# Mutating a Minibinder Against a Putative Pre-16S rRNA Nuclease

Target, a putative pre-16S rRNA nuclease from Alphaproteobacteria (possibly one domain of it): MRALIGLDLGEKTIGVAVSDSLLSVATPMETVKRRKFTLDAARLGEIIAERRVAGVVLGLPLNMDGSEGPRCQSTRAFARNFERLHPDLPITFWDERLSTVAAERALLEADTTRKRRAEVIDHVAAGYILQGVLDRLRVLRS

Starting minibinder, 70 residues: MKKKKIVKKALKLIKKILKEIKKSKGKEKDRLYTDGYLLIIGELAIDYKNPEARFLNFEFQKYYRKKFGR

Predicted complex (target, then binder):
Amino acid sequence: MRALIGLDLGEKTIGVAVSDSLLSVATPMETVKRRKFTLDAARLGEIIAERRVAGVVLGLPLNMDGSEGPRCQSTRAFARNFERLHPDLPITFWDERLSTVAAERALLEADTTRKRRAEVIDHVAAGYILQGVLDRLRVLRS
Amino acid sequence: MKKKKIVKKALKLIKKILKEIKKSKGKEKDRLYTDGYLLIIGELAIDYKNPEARFLNFEFQKYYRKKFGR
């Protein structure tokens, strides 16, 4: 049995969520504070090995009109670099506009302190991104 | 036994998607590739030694890299 990992890439953090082995429920797991790619990727690699992750989902933060901004470009750059380290690990993008990520992020920002908000919101947002994928998989498998 | 049934069903769905890809253009083609890739990473990865699953993963990764990796 294998899990999927969901990532919400920010400027200063990476939100991490992991699925169950049945690919039914996404659980927010942690927020990785970004330092440099090799260190960030090493922490993600530990999680991937520990949880027997079989695939990676990266949230793709498109503008509402479908255009790409700077965060999309940095997300794609991260994916290319991560693929070099894990060539056998499939990576896919998930359009964040198709889920409640933006709305839930806004609600969390309203309800929490600024510092605690950033850390909690990132791995919660990763959970919503990954759950969107799991929900689509459920539809496709039915 | 349940694992093999899941893999067999996923392979059937992916093959159907490949047929639809040949008839598709633009964003519909991108959506179809995304759906196929989700089935590969979610369903076929449970049996990653399956030769057909590895071949399909390779084919979908080629398209994905061409479309999104440039």

The site on the target combined strand residues, including Leu4, Thr92 and Trp94, with a helical surface bearing Val133, Arg136, Leu137, Leu140 and Arg141. Loops contributed Arg2, Leu23, Ala54 and Pro90, among others. The binder's second helix supplied most of the starting interface, while its third reached the target's helical residues Arg76 and Glu83.

All structures and binding changes described here were predicted by computation rather than measured. Each round mutated the best design so far, called the incumbent, and was judged against it.

## Round 1: Y37M and A45V

Together, Y37M and A45V were computed to be favorable, and both were carried forward. In the binder's second helix, Tyr37 had rested against target Pro90 and Thr92, whereas Met37 kept only Thr92. Ala45 had merely grazed target Arg2 and Ala54, and the larger Val45 settled against Ala54. Added nonpolar contact there may have helped, but neither mutation was tested alone.

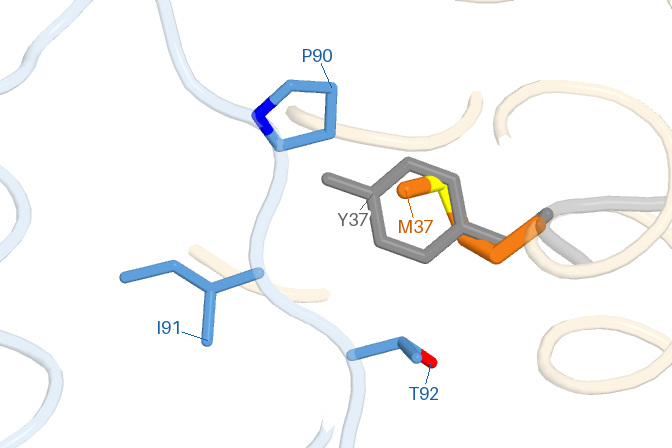
Y37M near target Pro90, Ile91 and Thr92, with the old side chain gray, the new one orange and target residues blue. Here and below, any dashes link polar atoms that lie close in one sampled model; the text follows the consensus of the predictions, so the two can differ.

## Round 2: R65K and G69A

The pair R65K and G69A was computed to be neutral, so the incumbent stood. In the binder's third helix, Lys65 preserved the positive charge and the salt bridge to target Glu83. At loop position 69, a glancing contact with target Arg80 became one with Arg76. Elsewhere, binder Ile41 gained target Thr92, while binder Val45 lost Ala54.

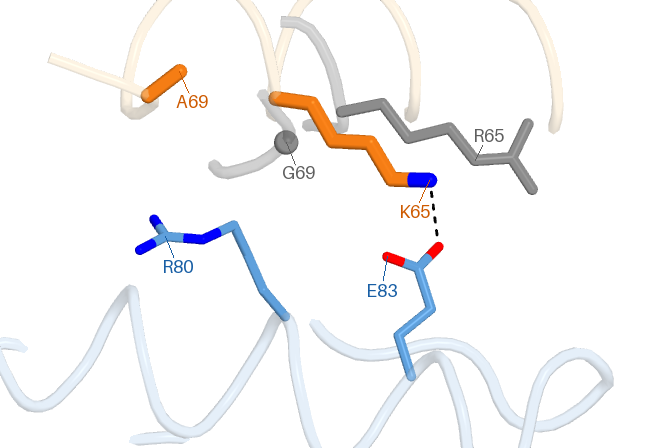
R65K and G69A with target Arg80 and Glu83.

## Round 3: F68M

F68M made little computed difference and was dropped. Phe68, in the binder's third helix, had lain against target Arg76 and Phe93. The flexible Met68 kept Arg76 and exchanged Phe93 for Arg80, apparently an even trade.

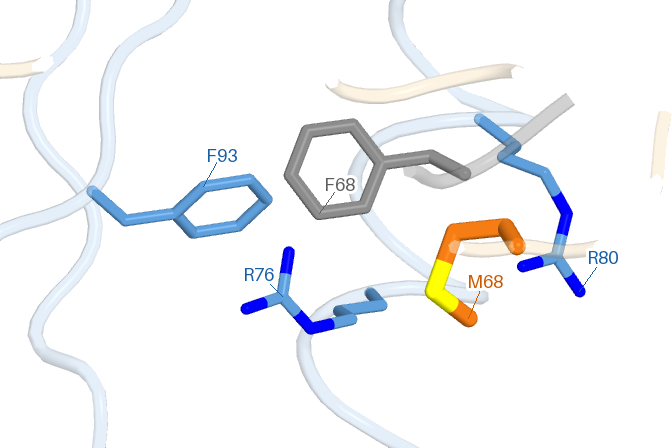
F68M with target Arg76, Arg80 and Phe93.

## Round 4: L13F and I46V

Combining L13F with I46V was computed to be unfavorable, and neither was kept. In the binder's first helix, Phe13 only brushed target Leu140, as leucine had. In the second, Ile46 had leaned on target Arg2, but the shorter valine found no consistent partner. Either that loss or the added bulk at position 13 could have been responsible.

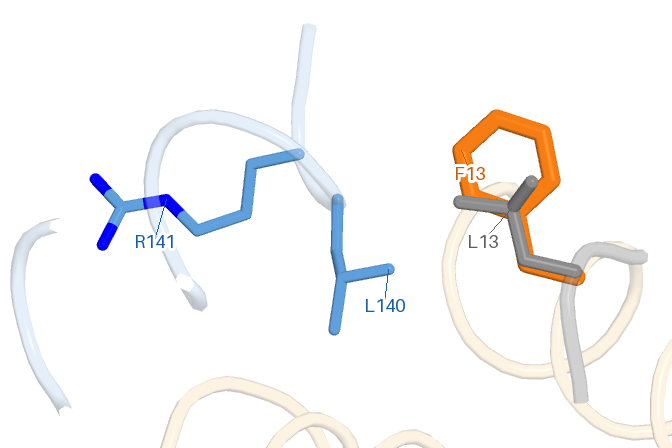
L13F with target Leu140 and Arg141.

## Round 5: L38I

L38I was computed to be favorable and entered the incumbent. From the binder's second helix, both isomers touched target Trp94, Val133, Arg136, Leu137 and Leu140, so the partners alone did not explain the gain. Isoleucine branches closer to the backbone and may have fitted this largely hydrophobic patch more snugly. New contacts also formed between binder Glu43 and target Leu137, and between binder Val45 and target Pro90.

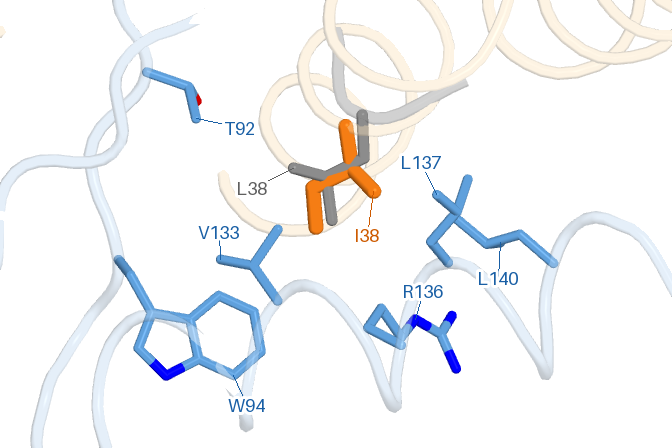
L38I with target Trp94, Val133, Arg136, Leu137 and Leu140.

## Round 6: D35L

Computed to be unfavorable, D35L was discarded. Asp35, in the binder's second helix, had formed a salt bridge with target Arg136 and touched Leu140. Leucine reached both residues but could not pair with the arginine's charge, the likeliest cost. Other contacts shifted in both directions: binder Leu39 gained target Leu137, for example, while binder Ile38 lost Leu140.

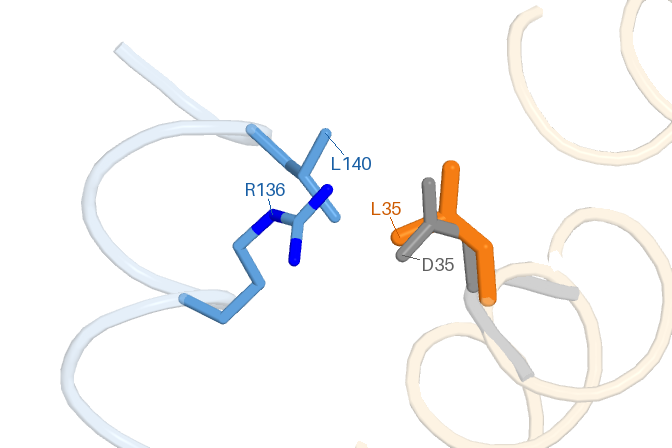
D35L with target Arg136 and Leu140.

## Round 7: I38V and V45E

The design carrying I38V and V45E was computed to be unfavorable, leaving the incumbent in place. Binder Val38, one carbon smaller than isoleucine, retained target Val133, Leu137 and Leu140 but lost Trp94 and Arg136. Binder Val45 had sat against target Ala54 and Pro90, whereas the charged Glu45 only skimmed Ala54. Both mutations thinned the packing of the second helix, and their effects could not be separated.

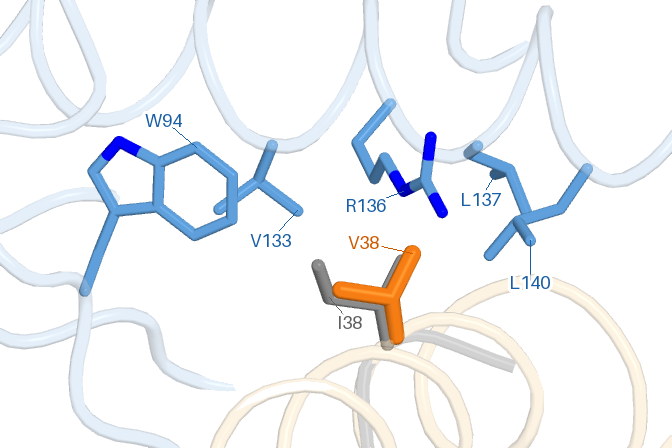
I38V with target Trp94, Val133, Arg136, Leu137 and Leu140.

## Round 8: E43R

The charge reversal E43R was computed to be unfavorable and was rejected. Glu43, in the binder's second helix, had touched target Leu137 and formed a salt bridge with Arg141. Arg43 instead placed a positive charge beside Arg141, probably turning attraction into repulsion. Binder Val45 also lost target Pro90.

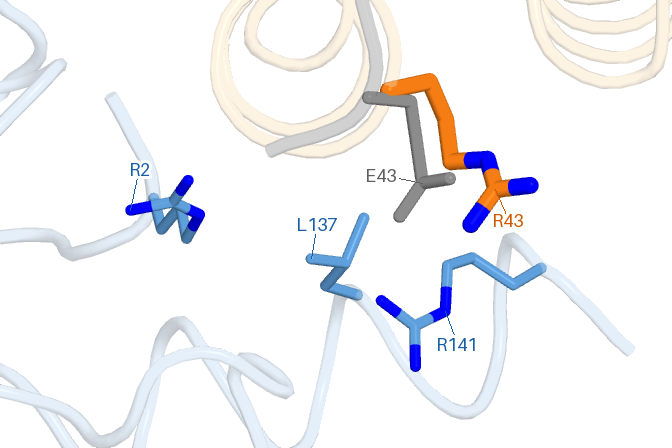
E43R with target Arg2, Leu137 and Arg141.

## Round 9: I38A

The incumbent also survived I38A, which was computed to be unfavorable. Binder Ala38 still met target Trp94 and Arg136 but no longer reached Val133, Leu137 or Leu140. New contacts from binder Thr34 to target Leu98 and from binder Ile41 to target Gly55 evidently did not compensate. This single mutation suggested that position 38 needed enough bulk to cover the hydrophobic face of the target's helix.

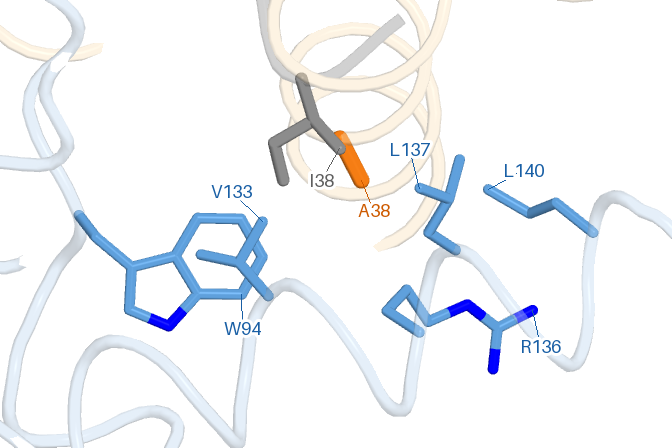
I38A with target Trp94, Val133, Arg136, Leu137 and Leu140.

## Round 10: R65Y

R65Y was computed to be neutral and was not retained. Binder Tyr65 gave up the salt bridge to target Glu83 and made no lasting contact in its place. Since arginine, lysine and tyrosine fared alike, that bridge probably contributed little, as often happens when water competes for the charged groups.

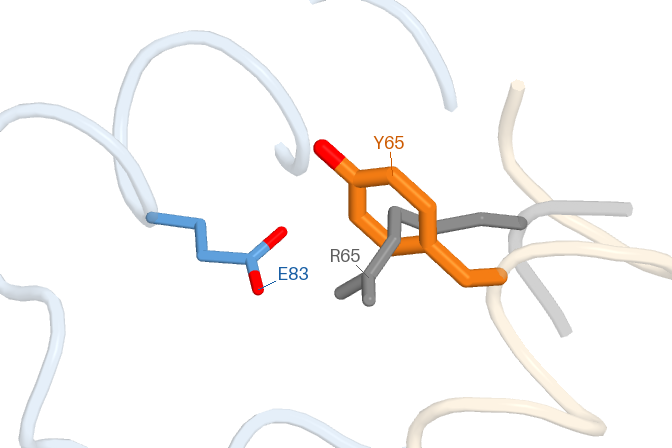
R65Y with target Glu83.

## Round 11: I46E

With I46E, predicted binding was essentially unchanged, and the incumbent stayed. Binder Glu46 lay against target Arg2 as isoleucine had, and binder Glu43 added packing against target Arg141. Glutamate's methylene groups may have stood in for the nonpolar side chain.

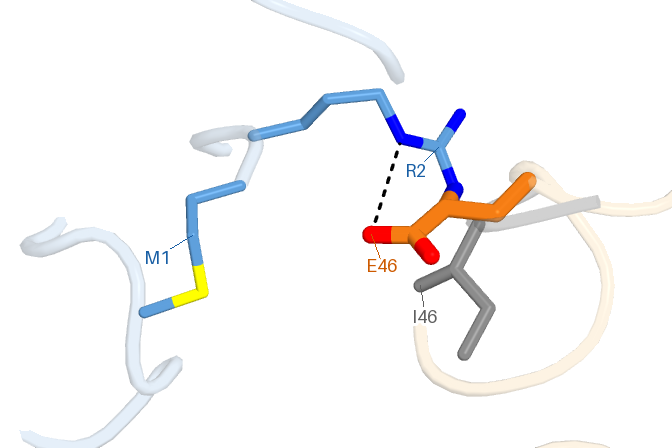
I46E with target Met1 and Arg2.

## Round 12: I41M

I41M was computed to be favorable, giving a new incumbent. Ile41, in the binder's second helix, had contacted target Leu4, Pro90 and Thr92. Methionine held these and extended to Gly55, while binder Met37 picked up target Pro90. The longer, unbranched side chain probably followed this uncharged surface of strands and loops more closely.

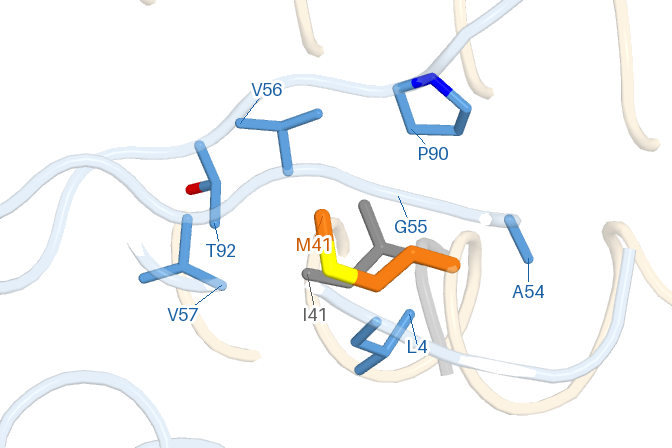
I41M with target Leu4, Gly55, Pro90 and Thr92.

## Round 13: F68L

F68L was computed to be neither favorable nor unfavorable and was set aside. In this incumbent, binder Phe68 touched target Arg76 and made a backbone hydrogen bond to it. Leu68 touched target Arg76, Arg80 and Phe93, and the hydrogen bond moved to Arg80. The broader contact brought no predicted benefit.

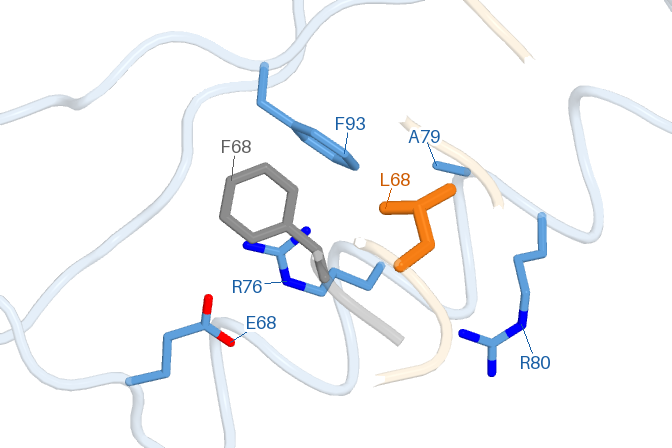
F68L with target Arg76, Arg80 and Phe93.

## Round 14: I46E

Repeated on the incumbent that now carried Met41, I46E was again computed to be neutral and was not kept. This time binder Glu46 added a salt bridge to its contact with target Arg2, and binder Glu43 gained packing against target Arg141. However, binder Asn57 lost target Pro90, and binder Gln61 lost its hydrogen bond to the backbone of target Ile91. The gains and losses may have canceled.

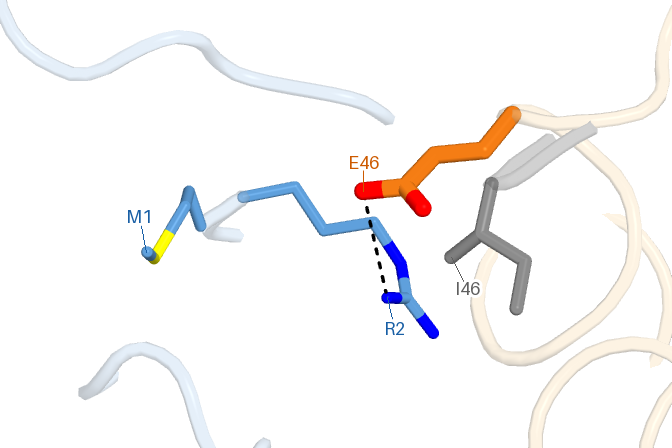
I46E beside target Met1 and Arg2.

## Round 15: F68M

F68M, applied to the current incumbent, was computed to be neutral, so phenylalanine remained. Binder Met68 left target Arg76 for Ala79, Arg80 and Phe93, and its backbone hydrogen bond shifted to Arg80. The position appeared indifferent among the sizable nonpolar residues tried.

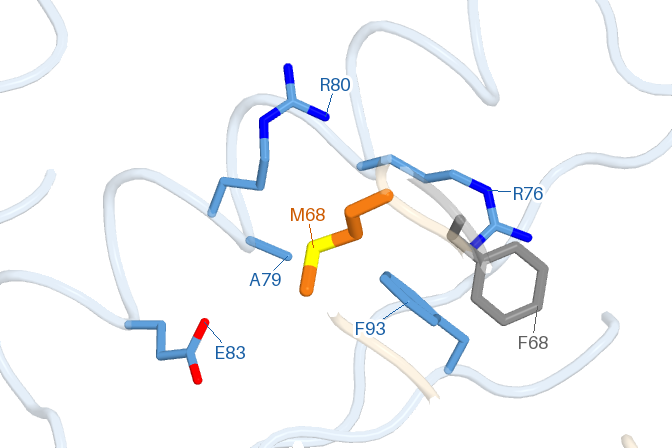
F68M, with the old binder laid onto the new pose, near target Arg76, Ala79, Arg80 and Phe93.

## Round 16: G42Q

G42Q was computed to be strongly favorable and was carried forward. Lacking a side chain, Gly42 in the binder's second helix had scarcely reached target Leu23, Leu137 and Arg141. Glutamine nestled against all of them and hydrogen-bonded to Arg141. Binder Leu39, Met41 and Leu44 also gained target Leu137, Val57 and Pro90, respectively.

Filling this space, perhaps aided by glutamine's greater helix propensity, apparently outweighed several losses. Binder Lys9 gave up its hydrogen bond to the backbone of target Arg141, binder Glu43 its salt bridge to that arginine, and binder Met37 its contact with target Pro90.

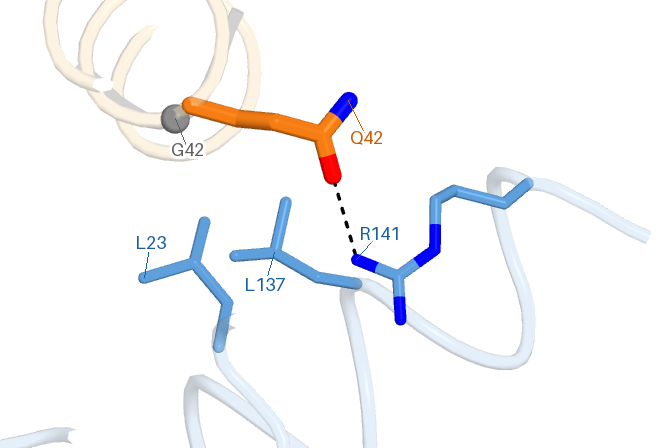
G42Q with target Leu23, Leu137 and Arg141.

## Round 17: Y48S

Y48S had no appreciable computed effect, and the incumbent was retained. Tyr48, in a binder loop, had rested on target Arg2 and Ala54. Serine lost Ala54 but kept Arg2 and hydrogen-bonded to it. Binder Met37 regained target Pro90, while binder Arg54 lost a hydrogen bond to the backbone of target Asp88. These exchanges seemed to balance.

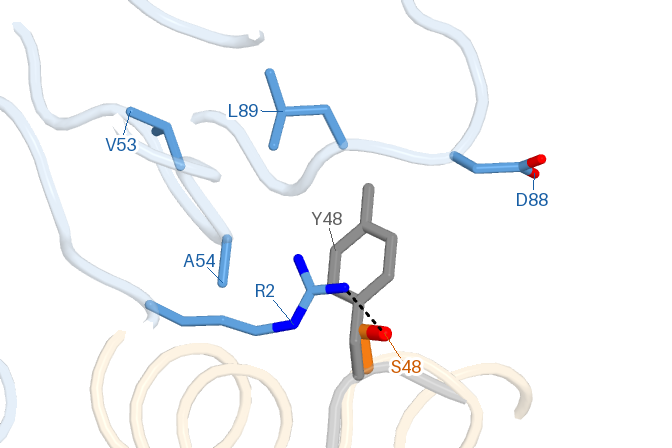
Y48S with target Arg2, Ala54 and Asp88.

## What the target wants from a binder

The best design was the incumbent from round 16: MKKKKIVKKALKLIKKILKEIKKSKGKEKDRLYTDGMILIMQELVIDYKNPEARFLNFEFQKYYRKKFGR

It carried Y37M, L38I, I41M, G42Q and A45V. It was computed to be far more favorable than the starting design, and its interface was predicted with confidence.

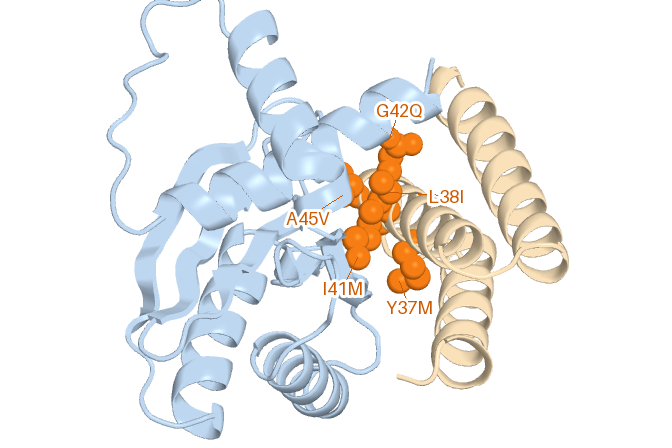
The final complex, with the target pale blue, the binder pale orange and side chains that differ from the start as orange spheres.

The predictions favored an interface carried by the binder's second helix, with nonpolar side chains matched to the target in shape. At position 38, isoleucine suited the patch around target Val133, Leu137 and Leu140 better than leucine or alanine. At position 41, methionine provided reach across target Leu4, Gly55, Val57 and Pro90 through Thr92. Binder Met37 and Val45 were favored as a pair, with their separate contributions unknown.

The predictions also favored polar partners for the arginines bordering the hydrophobic patch: binder Asp35 for target Arg136, and binder Gln42, the largest gain, for target Arg141. Binder positions 46, 48, 65 and 68 tolerated the single mutations tried, even when a salt bridge was made or broken.

The changes to avoid, according to the predictions, were shrinking binder position 38, replacing the acid at 35 with a nonpolar residue, and placing a positive charge at 43. V45E, L13F and I46V remained suspect, although each was tested only within an unfavorable pair.